# Mutational analysis of a nanobody designed against a STAS domain-containing protein

Target, a STAS domain-containing protein from Nitrosomonadales: MTQIISEGQRWQVQGDMTMPQVNKLLAQSQALPMADRLEVDLSAVSDVDTATISVLFEWLRRAQDQKCELKFIHFPKNLTSLTTLYGVLDLIPHVAA

Starting nanobody, numbered sequentially along the chain: QVQLVESGGGPVEAGGSLRLSCAASGRTSSINAMAWFRQAPGKEREFLSVLLRRVIIDSIADSVKGRFTMSRDPAKITVYLQMNGLKPEDTAVYYCAAGRVTEFSGLFRAEGYDDWGQGTQVTVSS

Every structure and binding outcome described here is a computational prediction rather than a measurement.

Design 1. Mutating binder leucine 52 to glutamate, in CDR2, gives much lower predicted affinity than the starting design, which remains the incumbent. Leu52 rests against target Val88 and Leu91, whereas the mutant cannot be placed reliably. Burying a charge against these aliphatic side chains is probably costly.

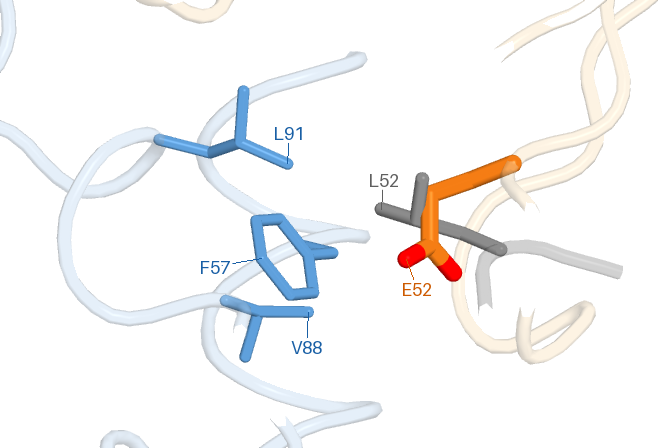
Leucine 52 to glutamate, with the old side chain gray, the new one orange, and target Phe57, Val88 and Leu91 blue. The close-ups each come from a single predicted structure, whose polar contacts are dashed; the text follows the consensus of the predictions, so the two can differ.

Design 2. Changing arginine 53 to serine in CDR2 leaves predicted affinity about the same, and the mutation is not kept. Arg53 lies against target Gly87, while serine only grazes target Tyr86, Gly87 and Val88. The long, charged side chain appears dispensable here.

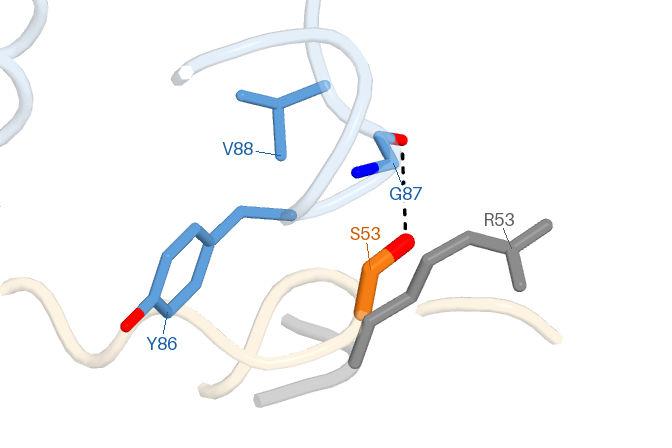
Arginine 53 to serine, with target Tyr86, Gly87 and Val88.

Design 3. The CDR3 mutation of phenylalanine 108 to glutamine is predicted to diminish binding, so the incumbent stands. Phe108 packs against target Arg61, but no dependable pose emerges with glutamine. An aromatic ring offers arginine a broad face, which a flexible amide may replace poorly.

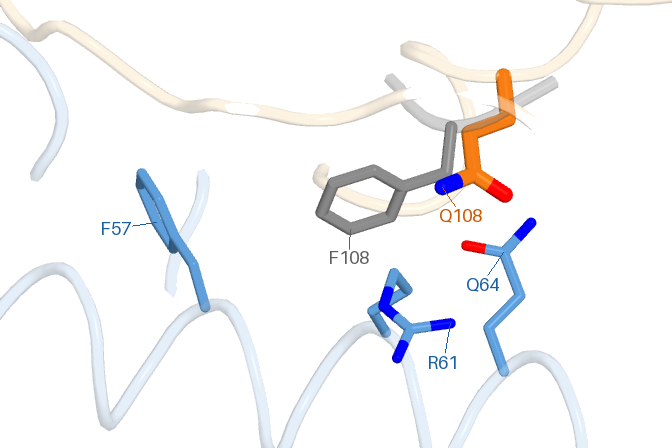
Phenylalanine 108 to glutamine, with target Phe57, Arg61 and Gln64.

Design 4. With arginine 54 changed to tryptophan in CDR2, predicted affinity is lower, and arginine is retained. Arg54 leans on target Tyr86. Tryptophan could in principle stack on that ring, but the mutant's placement is uncertain, so its contacts cannot explain the loss.

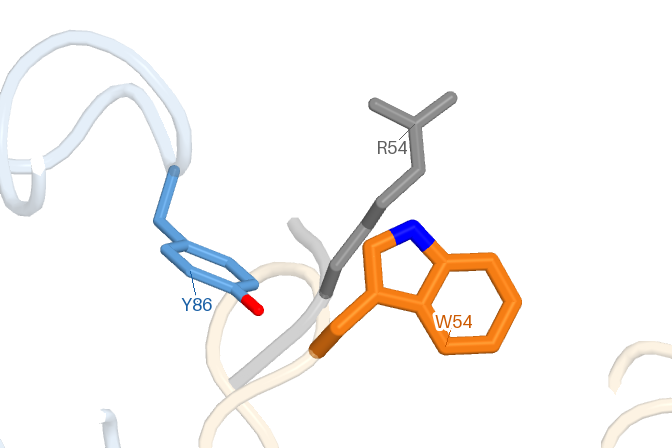
Arginine 54 to tryptophan, with target Tyr86.

Design 5. Two mutations, valine 55 to leucine in CDR2 and phenylalanine 104 to leucine in CDR3, are together predicted to boost binding, and this design becomes the incumbent. Leu55 keeps valine's contacts with target Ile53 and Tyr86 and also reaches Val88. Binder Leu104 stays on target Phe57 and Leu60 but gives up the ring's contacts with Arg61 and Gln64. Both leucines may fit the hydrophobic surface better, although neither can be credited separately.

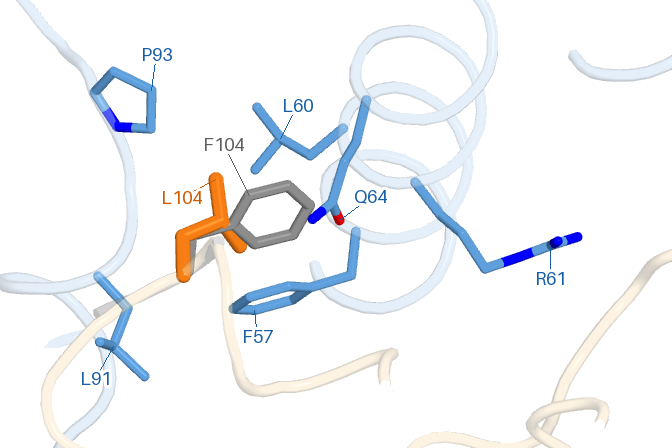
Phenylalanine 104 to leucine, with target Phe57, Leu60, Arg61 and Gln64.

Design 6. Mutating leucine 104 to methionine lowers predicted affinity, and leucine stays. Methionine preserves the packing against target Phe57 and Leu60 and adds Leu91, while binder Arg109 gains a salt bridge to target Asp65. These added contacts do not account for the decline; the cost of ordering a more flexible side chain is one possibility.

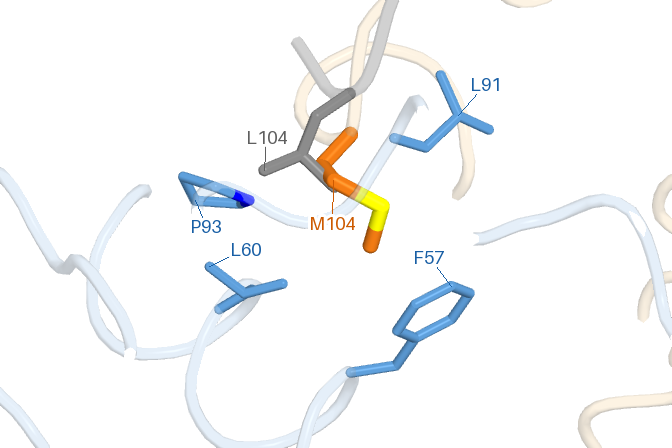
Leucine 104 to methionine, with target Phe57, Leu60, Leu91 and Pro93.

Design 7. Threonine 102 to methionine, in CDR3, makes little difference to predicted binding and is not carried forward. Both side chains merely brush target Leu91, suggesting a peripheral position where extra hydrophobic length finds little to cover.

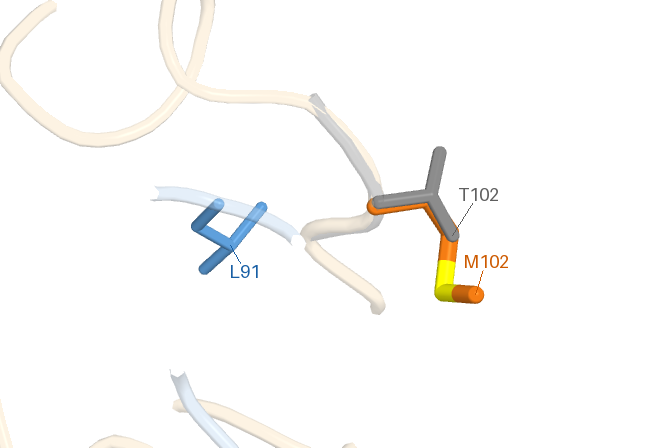
Threonine 102 to methionine, with target Leu91.

Design 8. After mutation of serine 105 to tyrosine in CDR3, predicted affinity is essentially unchanged, and the incumbent remains. Packing against target Gln64 replaces a backbone hydrogen bond to that residue. Elsewhere, binder framework residue Phe47 meets target Arg61, and binder Arg54 loses its hydrogen bond to the backbone of target Leu85. The gains and losses may roughly cancel.

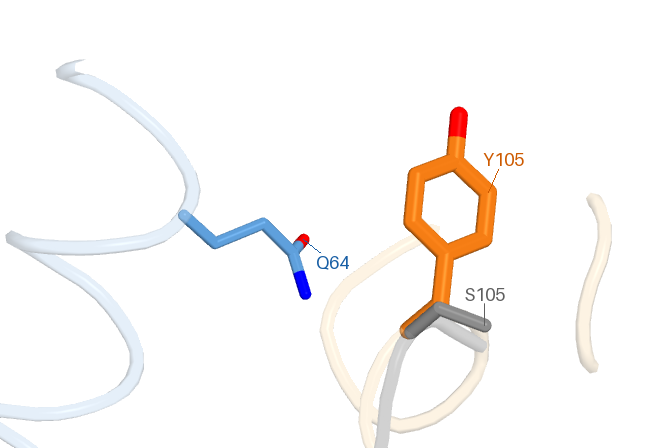
Serine 105 to tyrosine, with target Gln64.

Design 9. Combining arginine 54 to asparagine with the reversion of leucine 104 to phenylalanine is predicted to diminish binding sharply, and neither is kept. Asn54 touches target Tyr86 but lacks arginine's hydrogen bond to the Leu85 backbone, perhaps because it is too short. Binder Phe104 adds target Arg61 to its contacts with Phe57 and Leu60. Meanwhile, binder Ser105 loses its backbone hydrogen bond to target Gln64, and binder Phe108 leaves target Phe57. Either mutation, or both, could be responsible.

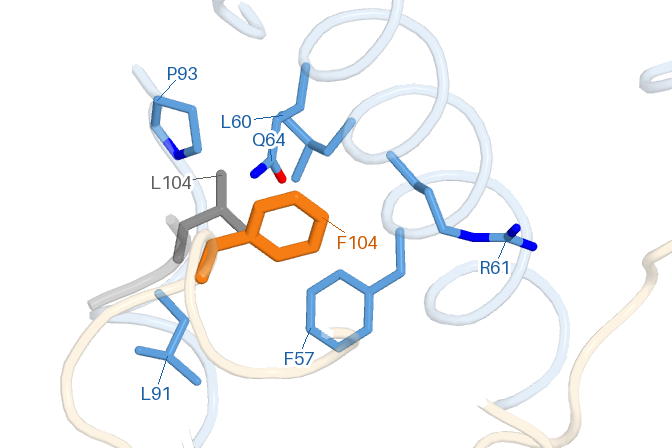
Leucine 104 to phenylalanine, with target Phe57, Leu60, Arg61 and Gln64.

Design 10. Changing leucine 52 to isoleucine gives higher predicted affinity and a new incumbent. Leucine contacts target Val88 and Leu91, and isoleucine only Leu91 in this model. Its neighbours gain, however: binder Arg53 settles against target Leu91, and binder Arg54 forms a backbone-to-backbone hydrogen bond with target Tyr86. Branching closer to the main chain may position the loop better while keeping the site hydrophobic.

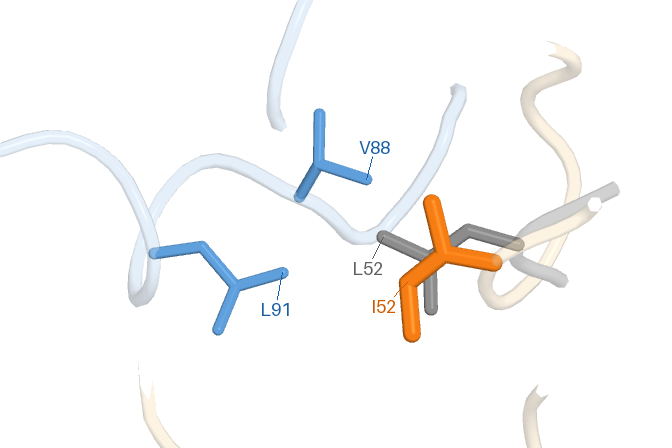
Leucine 52 to isoleucine, with target Val88 and Leu91.

Design 11. When isoleucine 57 to leucine is paired with serine 59 to tyrosine, both in CDR2, predicted affinity is far lower, and the pair is dropped. In the incumbent, Ile57 sits against target Phe57, and Ser59 hydrogen-bonds to target Arg61. The mutant has no reliable binding geometry. Altered branching or crowding by the larger tyrosine might be at fault, but the cause is unresolved.

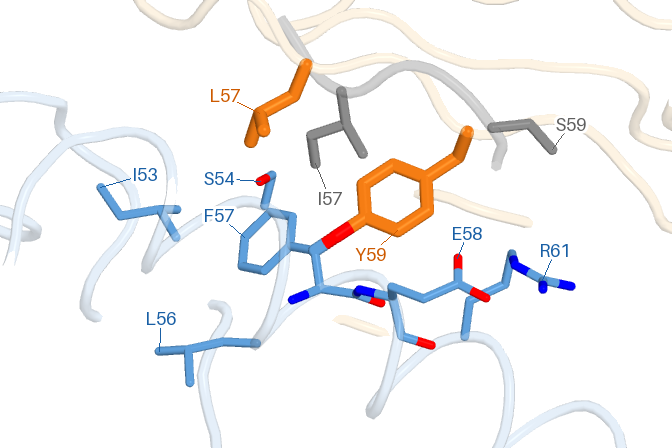
Isoleucine 57 to leucine and serine 59 to tyrosine, with target Phe57, Glu58 and Arg61.

Design 12. Arginine 54 to isoleucine together with phenylalanine 108 to tyrosine is predicted to diminish binding greatly, leaving the incumbent in place. Ile54 still touches target Tyr86 but loses the hydrogen bonds to the Leu85 and Tyr86 backbones, and binder Arg53 parts from target Leu91. Binder Tyr108 stays on target Arg61 but trades packing against Phe57 for a hydrogen bond to its backbone. Weaker anchoring of CDR2 is a plausible contributor, though the two effects are not separated.

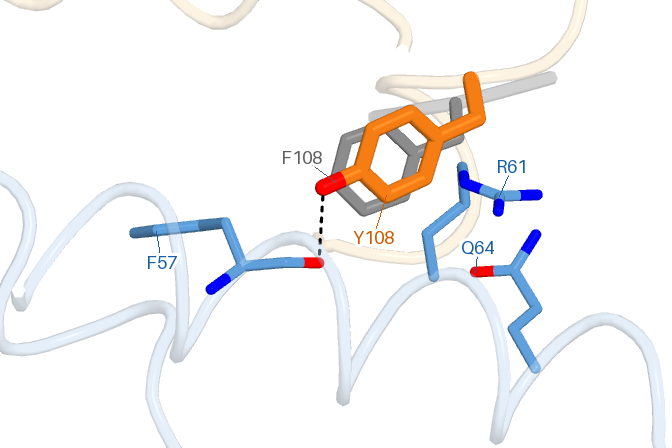
Phenylalanine 108 to tyrosine, with target Phe57, Arg61 and Gln64.

Design 13. Mutating leucine 55 to isoleucine and, in CDR3, glycine 112 to serine yields much lower predicted affinity, and both are discarded. Binder residue 55 keeps target Tyr86 but shifts from Phe57 and Val88 to Thr50 and Ile53. Binder Leu104 exchanges target Pro93 for packing and a backbone hydrogen bond with Leu91. Binder Phe47 gains target Phe57, while binder Ser105 loses its bond to target Gln64. Residue 112 makes no stable target contact in either form, yet losing glycine's flexibility could reshape CDR3, so isoleucine alone cannot be blamed.

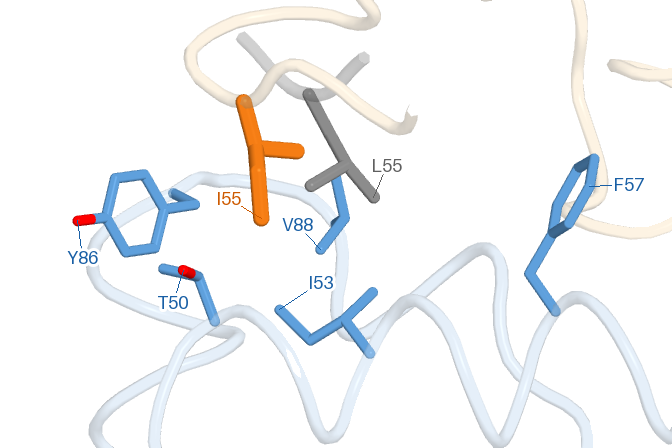
Leucine 55 to isoleucine, with target Thr50, Ile53, Phe57, Tyr86 and Val88.

Design 14. With phenylalanine 108 changed to histidine and arginine 109 to tyrosine, predicted affinity is lower, and the incumbent holds. His108 retains contact with target Phe57 and Arg61, and Tyr109 keeps target Gln64 while adding a hydrogen bond to Asp65. Binder Phe47, Leu104 and Ser105 change contacts as in design 13, and binder Leu55 loses target Phe57. The smaller, more polar histidine may pack less effectively, but its effect is not isolated.

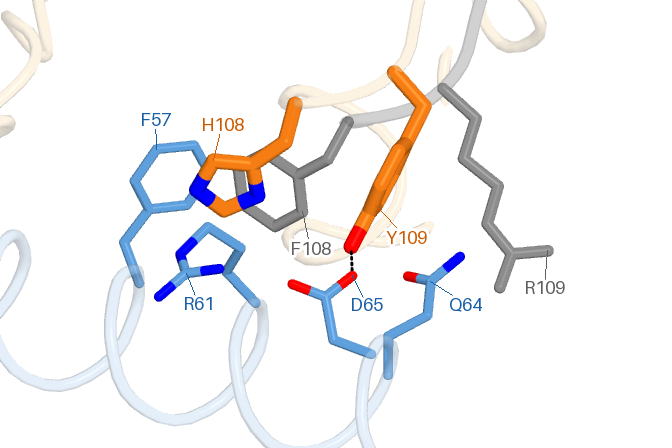
Phenylalanine 108 to histidine and arginine 109 to tyrosine, with target Phe57, Arg61, Gln64 and Asp65.

Design 15. Arginine 53 to serine combined with leucine 55 to phenylalanine is predicted to boost binding, and both enter the incumbent. Arg53 had formed a salt bridge to target Asp90, a hydrogen bond to the Gly87 backbone and contacts with Gly87 and Leu91. Serine keeps the Gly87 packing and bonds instead to the target Tyr86 backbone. Binder Phe55 retains target Phe57 and Tyr86 and exchanges Val88 for Ile53 and Ser54. Because serine alone is neutral in design 2, the new ring and its two aromatic partners may drive the gain, although that comparison involves a different background.

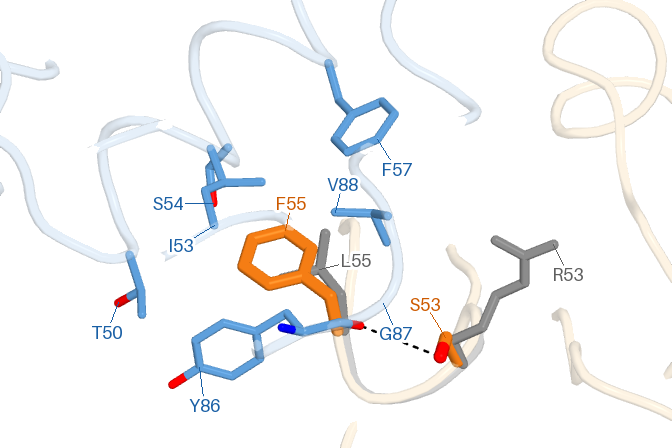
Arginine 53 to serine and leucine 55 to phenylalanine, with target Ile53, Ser54, Phe57, Tyr86 and Gly87.

Design 16. Mutating arginine 54 to isoleucine on its own lowers predicted affinity, so arginine is kept. Contact with target Tyr86 survives, but the hydrogen bonds to the Leu85 and Tyr86 backbones again disappear. Binder Phe55 trades target Ser54 for Thr50 and Val88, and binder Ile57 gains target Arg61, while binder Ile52 and Ser53 lose target Val88 and Gly87, respectively. The rearranged packing apparently cannot make up for the lost hydrogen bonds.

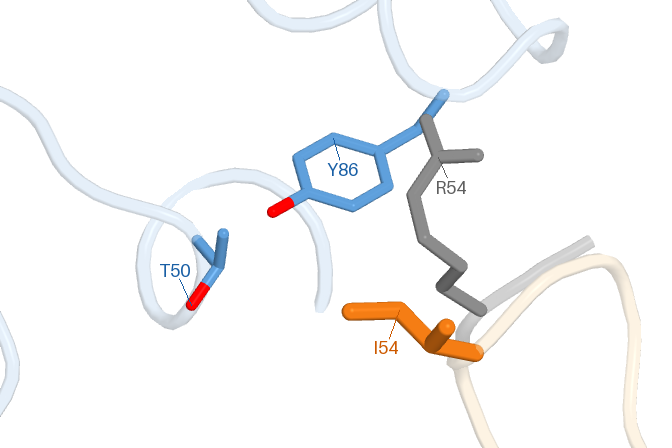
Arginine 54 to isoleucine, with target Thr50 and Tyr86 and the old binder laid onto the new pose.

The best design overall is design 15, whose predicted affinity is far higher than that of the start and whose interface is modelled with confidence. It carries Ile52, Ser53, Phe55 and Leu104.

Final nanobody: QVQLVESGGGPVEAGGSLRLSCAASGRTSSINAMAWFRQAPGKEREFLSVLISRFIIDSIADSVKGRFTMSRDPAKITVYLQMNGLKPEDTAVYYCAAGRVTELSGLFRAEGYDDWGQGTQVTVSS

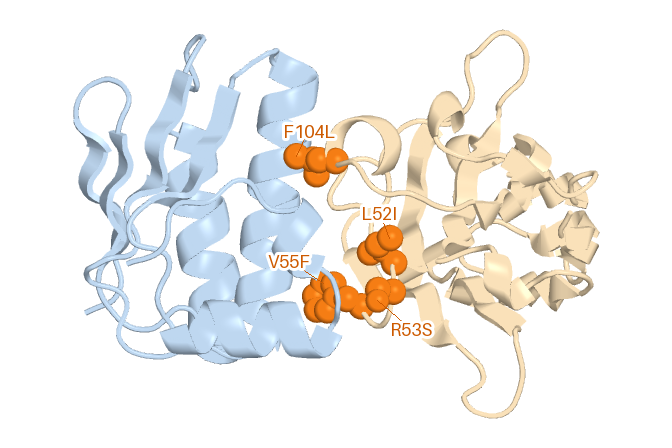
The final complex, with the target pale blue, the binder pale orange and side chains that differ from the start as orange spheres.

The predictions favor a binder that covers the target's hydrophobic helical surface and hydrogen-bonds to the backbone beside it. Binder Phe55, Ile57, Leu104, Leu107 and Phe108 surround target Phe57, while binder Ile52 covers target Val88 and Leu91 in the final model. Position 52 prefers an aliphatic side chain, isoleucine over leucine, and position 104 prefers leucine to methionine. Position 55 accommodates an aromatic ring, with a small serine sufficing at 53. Phenylalanine is favored at 108, against target Arg61, and arginine at 54, where it bonds to the backbones of target Leu85 and Tyr86.

The predictions argue against glutamate at binder position 52, more polar replacements at 108, and replacing Arg54, since every design lacking it fares worse. Larger side chains at 102 and 105 bring no evident benefit, and the mutations at 57, 59, 109 and 112 appear only in unfavorable pairs, leaving their individual effects unknown. New contacts alone do not ensure higher predicted affinity, particularly when existing backbone hydrogen bonds are lost.